Designing a minibinder for an IS110-like transposase domain

The starting design is a 91-residue minibinder that lays its first strand along a strand of the target, a Flavobacteriaceae protein containing a transposase IS110-like N-terminal domain. All structures and binding effects here are model predictions, and experiments might show otherwise.

Target: MKIMETIGIDVSKVTLDVCIHSNQELATFENSNKGFAQLLKWGYRSSPHPKEHIFIAFEHTGLYSERLSEYLSERDIPHAMISGLEIKRSLGIARGKDDRIDASKIALYA

Starting design: QRRRRHLIIIDFERRGNRLILRVNGRGMTFYMVADKKPDGEFSYTYDSNLSEEKQEKVAEIFKKIAEAYDKGSSEEVAEAILMLIELFADQ

Backbone model:
């Protein structure tokens, strides 16, 4: 697969914070099947790149990210789950809004 | 597992001066350990079912991740993780 676009997702219990790398577009959706469908519709419409060149990446946060991964897998949508970095703690990032591995950072590099 | 053929799992684990990488996806596996020695240098051990060429590329990326993580550069870590994903997403 040739990756031309990355959609980064910050998965929490109730929400998905999403960033499209190419245009830095941001959106928030529910962490639910309804929210997953809305995220995909929005992401594929907002990216300038064709669907077949779009990759999705997010942190593995246990139960809350497994639902999203199952939804994507059922639809054969390429994605990666990343876990165990502890980058917030290693970088001295406090709890709160300063998340150094958030949707914008995951999407930054595509 | 057929349902997960497009999933790549990247697991890091930190144990003191040791950083561990496990990557699984698309029938491929890669395992690598970076140990930071008292002199500040890293030593590395890895094992995989990848071709020698791809194994060397993944190992080089992980070395960049270990160094970036050690110096606290989240941007460089994210950059290297995307390179890692691209290698496992490519045939």
């Amino acid at each position: 697969m040739k990756i031309m676009e990355t959609i980064g997702i910050d998965v929490s219990k109730v929400t998905l914070d999403v960033c499209i790398h190419s245009n830095q577009e941001l959106a928030t959706f529910e962490n639910s099947n309804k929210g997953f469908a809305q995220l995909l519709k929005w992401g594929y419409r907002s990216s300038p790149h064709p669907k077949e060149h779009i990759f999705i990446a997010f942190e593995h946060t246990g139960l809350y990210s497994e639902r999203l991964s199952e939804y994507l897998s059922e639809r054969d949508i390429p994605h990666a789950m990343i876990s165990g970095l502890e980058i917030k703690r290693s970088l001295g990032i406090a709890r709160g809004k300063d998340d150094r591995i958030d949707a914008s950072k995951i999407a930054l590099y595509a | 597992q057929r349902r997960r053929r497009h999933l790549i799992i990247i697991d890091f684990e930190r144990r003191g001066n040791r950083l561990i990488l496990r990557v699984n996806g698309r029938g491929m596996t890669f395992y690598m350990v970076a140990d930071k020695k008292p002199d500040g240098e890293f030593s590395y051990t890895y094992d995989s079912n990848l071709s020698e060429e791809k194994q060397e590329k993944v190992a080089e990326i992980f070395k960049k991740i270990a160094e970036a993580y050690d110096k606290g550069s989240s941007e460089e870590v994210a950059e290297a993780i995307l390179m890692l994903i691209e290698l496992f997403a490519d045939q």

Binder residues 6, 8, 10 and 12 form backbone hydrogen bonds with target His79, Met81 and Ser83. The binder's second helix rests against target Phe55, Ile82 and Tyr109, while its Arg4 and Arg5 form salt bridges with target Glu66 and Asp76. Each step alters the parent sequence, the best design so far.

Problem. Binder Ile10 packs against target Ile82, and binder Ala89 meets target Met1 and Phe55. What do I10L and A89L do?

Solution. The result is expected to be a stronger binder and becomes the parent sequence. Leu10 preserves the strand contacts, while Leu89 gives up a backbone hydrogen bond but packs against target Met1 and Phe55. The larger side chain may cover this hydrophobic patch better, though neither substitution is tested alone.

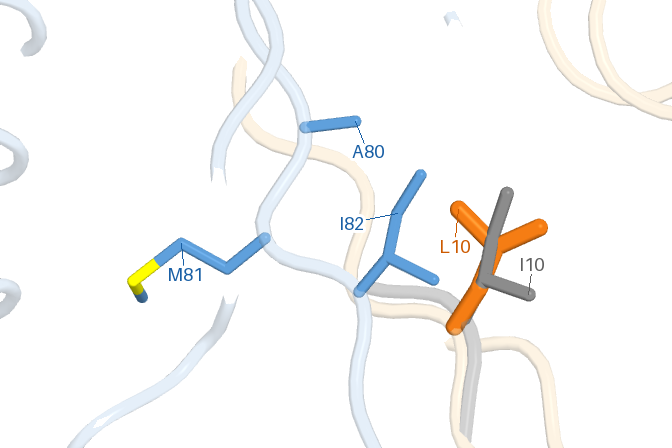
I10L near target Ala80, Met81 and Ile82, with the old side chain gray, the new one orange and target residues blue. In every panel, a dashed line is a polar contact in that particular model; only those that persist from model to model count as bonds in the text.

Problem. Binder Leu7 lies against target His79 and Met81, and binder Ser74 grazes target Leu91. How do L7K and S74D fare?

Solution. They are computed to be unfavorable. Lys7 hydrogen-bonds to target Ser69 but leaves Met81, Asp74 finds no lasting partner, and binder Arg4 loses its salt bridges. A charged side chain may be a poor neighbor for methionine.

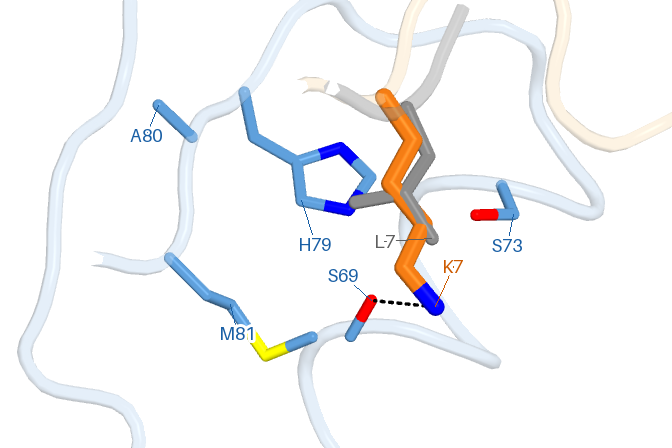
L7K with target Ser69, His79 and Met81.

Problem. Binder Arg4 pairs with target Glu66 and Glu70, binder Phe12 packs against target Ile82 and Leu85, and binder Ala78 brushes target Leu108. What follows from R4L, F12I and A78M?

Solution. This step is expected to hurt. The binder shifts, with its Ile12 now against target Ile87 and its Met78 against target Tyr109. Leu4 cannot form salt bridges, a loss that may outweigh the new packing.

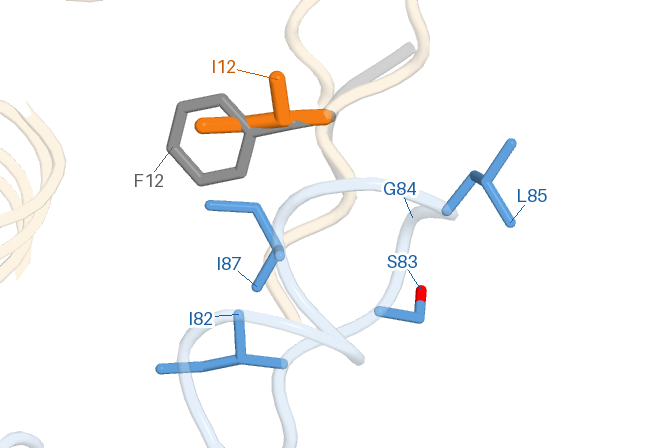
F12I with target Ile82, Leu85 and Ile87.

Problem. Binder Phe12 and Ser74 sit as before, and binder Met32 has no stable target contact. What about F12V, M32A and S74D?

Solution. A stronger binder is expected, and all three are kept. In a shifted pose, Val12 retains target Ser83 and Leu85, while Ala32 stays off the interface. Asp74 packs against target Ile87 and hydrogen-bonds to the Lys88 backbone, and binder Tyr69 bonds to the target Leu85 backbone. Since Asp74 found no partner earlier, its value probably depends on the pose.

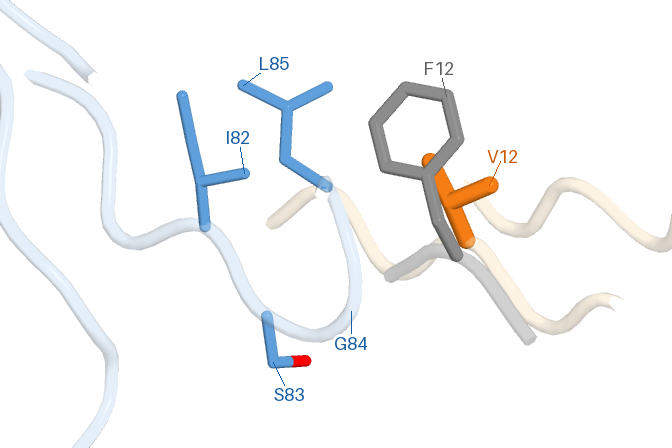
F12V with target Ile82, Ser83 and Leu85.

Problem. Binder Arg3 barely reaches target Ser73, and binder Ile9 packs against target Met81. Do R3A and I9R help or hurt?

Solution. They are expected to hurt. Ala3 remains peripheral, and Arg9 trades Met81 for a salt bridge with target Glu66. Binder Tyr69 and Asp74 lose their hydrogen bonds to the target loop, perhaps costing more than the bridge returns.

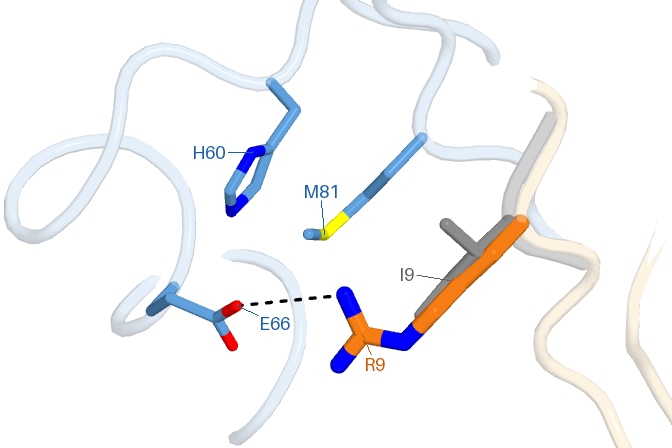
I9R with target His60, Glu66 and Met81.

Problem. Binder Arg4 pairs with target Glu66, binder Leu7 covers target His79 and Met81, and binder Val12 meets target Ser83 and Leu85. What happens with R4N, L7I and V12D?

Solution. The design is expected to be a much weaker binder. Asn4 turns to target Asp76, which loses its salt bridge with binder Arg5, and Ile7 keeps only target His79. Asp12 touches target Gly84 but loses the Ser83 backbone bond. Aspartate is a poor strand former and may fray the pairing.

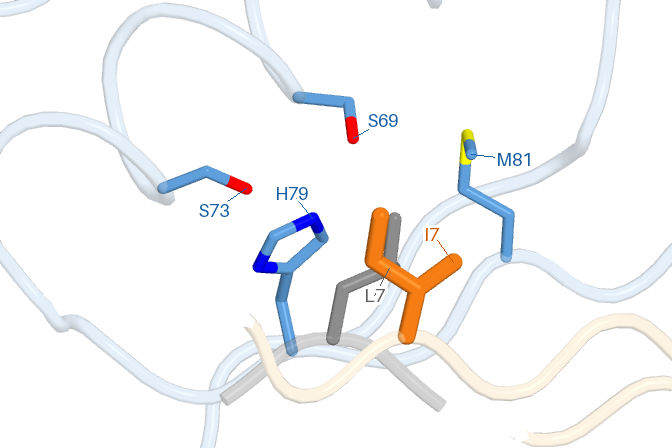
L7I with target His79 and Met81.

Problem. Binder Ile8 and Ile9 pack against target Ala80 and Met81, respectively. How do I8V and I9L compare?

Solution. The pair is computed to be unfavorable. Leu9 still meets Met81, and Val8 keeps its backbone bonds but leaves Ala80, probably because it is shorter. Binder Asp74 also lets go of the target loop, for no evident reason.

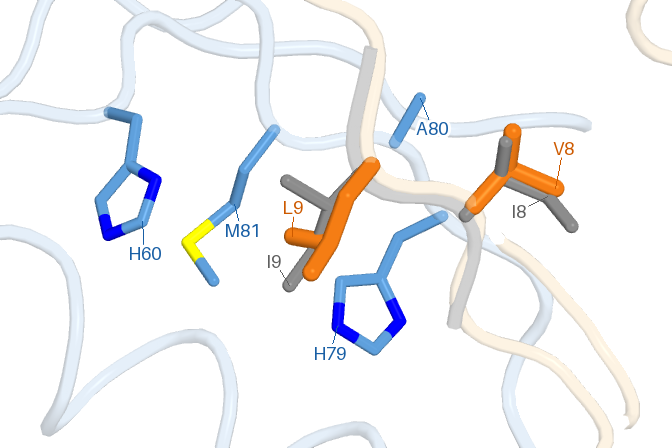
I8V and I9L with target His79, Ala80 and Met81.

Problem. Binder Ile81 rests on target Leu85, and binder Glu86 hydrogen-bonds to the target Ile3 backbone. What do I81D and E86L bring?

Solution. They are expected to hurt badly. The binder moves, and although its Leu86 packs against target Ile3 and Ile106, its Asp81 scarcely touches target Ile82 and Leu85. A charge beside these hydrophobic residues is a likely cost, as is the loss of the loop bond from binder Asp74.

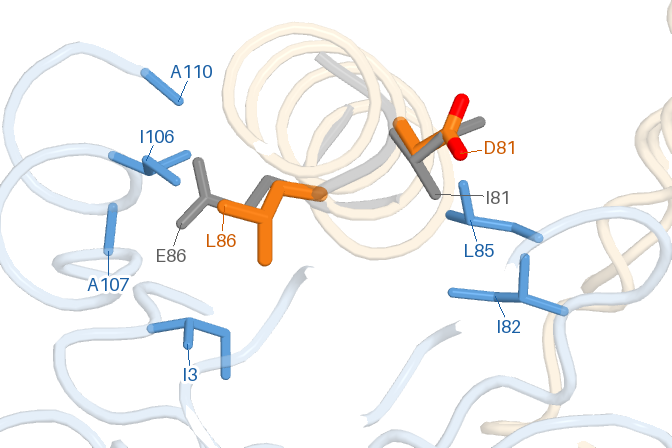
I81D and E86L with target Ile3, Ile82, Leu85 and Ile106, the old binder laid onto the new pose.

Problem. Binder Tyr69 and Glu86 bond to the backbones of target Leu85 and Ile3, and binder Leu89 packs against target Met1 and Phe55. Are Y69D, E86F and L89H favorable?

Solution. Together they are computed to be unfavorable. In an altered pose, Phe86 and His89 both pack against target Ile3 and Phe55, while Asp69 loses touch with the target. The added packing apparently cannot replace the lost hydrogen bonds.

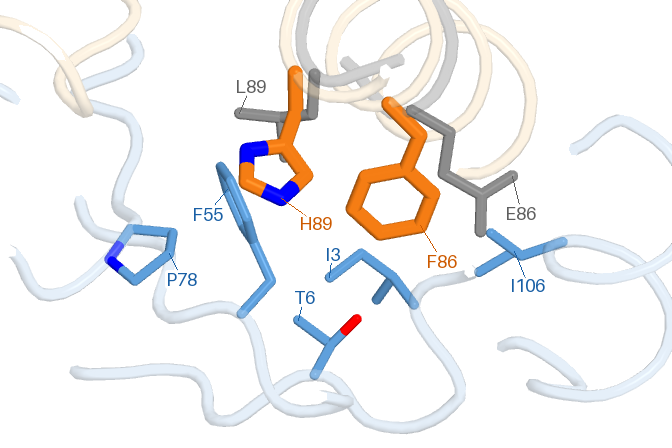
E86F and L89H with target Ile3, Phe55, Pro78 and Ile106, the old binder laid onto the new pose.

Problem. Binder Val77 touches target Ile87, and binder Leu89 sits as before. What is the effect of V77I and L89F?

Solution. Predicted binding is about the same, so the parent sequence stays. Ile77 still meets Ile87, while Phe89 packs against target Phe55 and Pro78 and forms a backbone bond with Met1. Both sites seem to tolerate extra hydrophobic bulk.

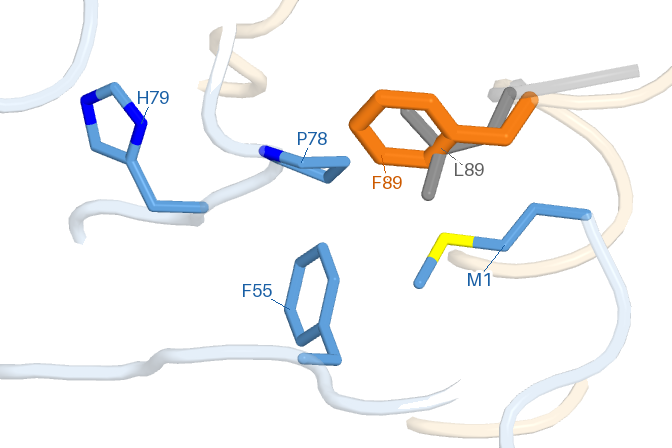
L89F with target Met1, Phe55 and Pro78.

Problem. Binder Arg3 skims target Ser73, and binder Glu75 leans on target Tyr109. What comes of reversing both charges with R3D and E75R?

Solution. The step is computed to be roughly neutral and is not kept. Both new residues make the old contacts, suggesting that charge matters little at either site.

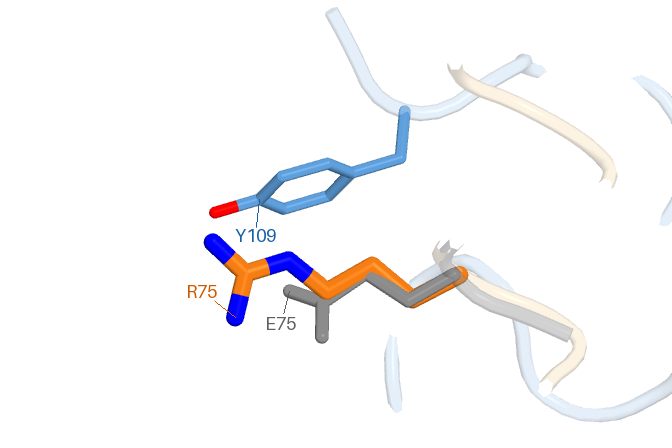
E75R with target Tyr109.

Problem. Binder Glu75 still touches target Tyr109, and binder Glu86 holds target Ile3. How do E75A and E86R fare?

Solution. They are expected to help, and both enter the parent sequence. Ala75 only grazes target Arg89, while Arg86 packs against target Ile3 and Phe55 and hydrogen-bonds to Thr6. Binder Ile81 and Ile85 also settle onto target Ile82. Arginine's long stem and polar tip plausibly suit this mixed surface, though Ala75 may share the credit.

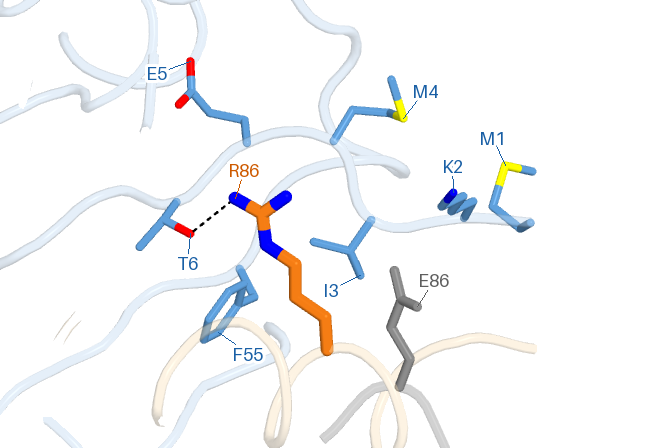
E86R with target Ile3, Thr6 and Phe55.

Problem. Binder Leu10 packs against target Ile82, binder Glu76 pairs with target Lys105, and binder Arg86 spans target Ile3, Thr6 and Phe55. What do L10G, E76A and R86N do?

Solution. A far weaker binder is expected. The pose changes, Gly10 keeps only its backbone bonds, Ala76 loses the salt bridge, and Asn86 reaches only target Ile3. Shortening all three side chains probably removes too much support.

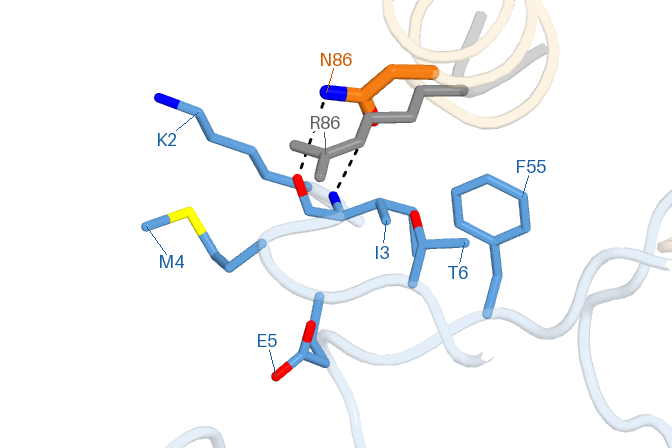
R86N with target Ile3, Thr6 and Phe55.

Problem. Binder Arg3 and Asp11 lightly touch the target, the latter at Ser83, while binder Asp74 holds target Ile87 and Lys88. What about R3G, D11A and D74N?

Solution. This is computed to be strongly unfavorable. Gly3 and Ala11 make little or no contact, and in a shifted pose Asn74 lies against target Leu85 without the Lys88 bond. Binder Tyr69 loses its bond too, so a loosened hold on the loop may be responsible.

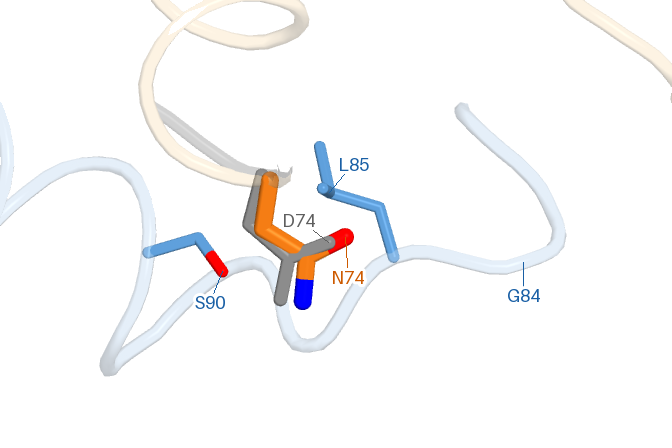
D74N with target Gly84, Leu85 and Ser90, the old binder laid onto the new pose.

Problem. Binder Arg4 now only brushes target Glu66 and Ser73, binder Leu82 packs against target Thr6 and Leu91, and binder Arg86 bonds to Thr6. What follows from R4Y, L82R and R86L?

Solution. The outcome is expected to be a weaker binder. Tyr4 finds no partner, Leu86 keeps target Ile3 and Phe55, and Arg82 takes over the Thr6 bond, also touching target His21 and Phe55. The accompanying shift pulls binder Ile81 off target Ile82, which may explain the decline.

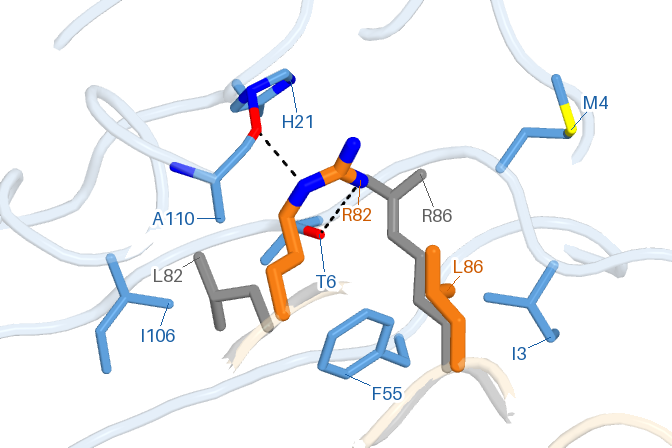
L82R and R86L with target Ile3, Thr6, His21 and Phe55.

Problem. Binder Arg3 grazes target Ser73 and Glu74, and binder Ala75 grazes target Arg89. Do R3T and A75D matter?

Solution. Little change is expected, and the parent sequence stands. Thr3 loses contact, while Asp75 forms a salt bridge with target Arg89. Competition from water may limit that bridge's worth.

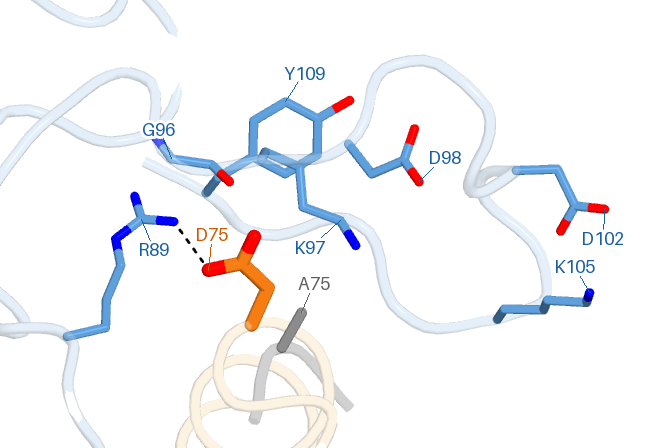
A75D with target Arg89, Lys105 and Tyr109.

The best design carries I10L, F12V, M32A, S74D, E75A, E86R and A89L. It is expected to be a much stronger binder than the start, and its interface is predicted with confidence.

Final design: QRRRRHLIILDVERRGNRLILRVNGRGMTFYAVADKKPDGEFSYTYDSNLSEEKQEKVAEIFKKIAEAYDKGSDAEVAEAILMLIRLFLDQ

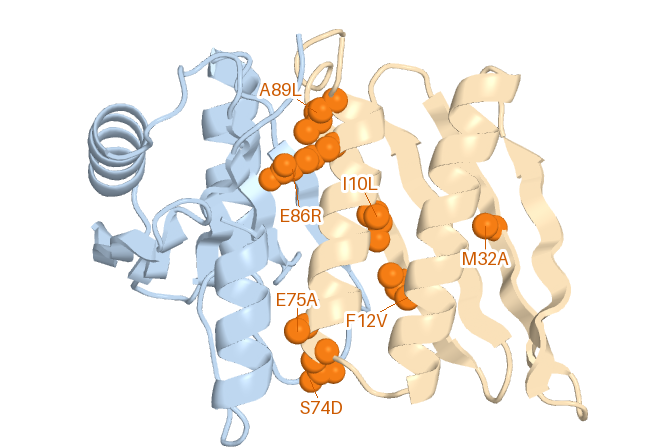
The final complex, with the target pale blue, the binder pale orange and side chains that differ from the start as orange spheres.

The predictions favor a binder strand paired with target His79 through Ser83, with hydrophobic side chains at binder positions 7 through 10 and valine at 12. On the second helix, they favor hydrophobic residues at 77, 81, 82, 85 and 89, covering target Ile87, Ile82, Leu91 and Phe55. Polar contacts complete the fit: binder Tyr69 and Asp74 hold the target loop backbone, and binder Arg5, Glu76 and Arg86 meet target Asp76, Lys105 and Thr6. Binder positions 3 and 75 appear tolerant.

Although the substitutions come in groups, which blurs individual effects, the predictions argue against charging the hydrophobic positions, shortening binder residues 8 and 10, or giving up the hold on the target loop from Leu85 to Lys88.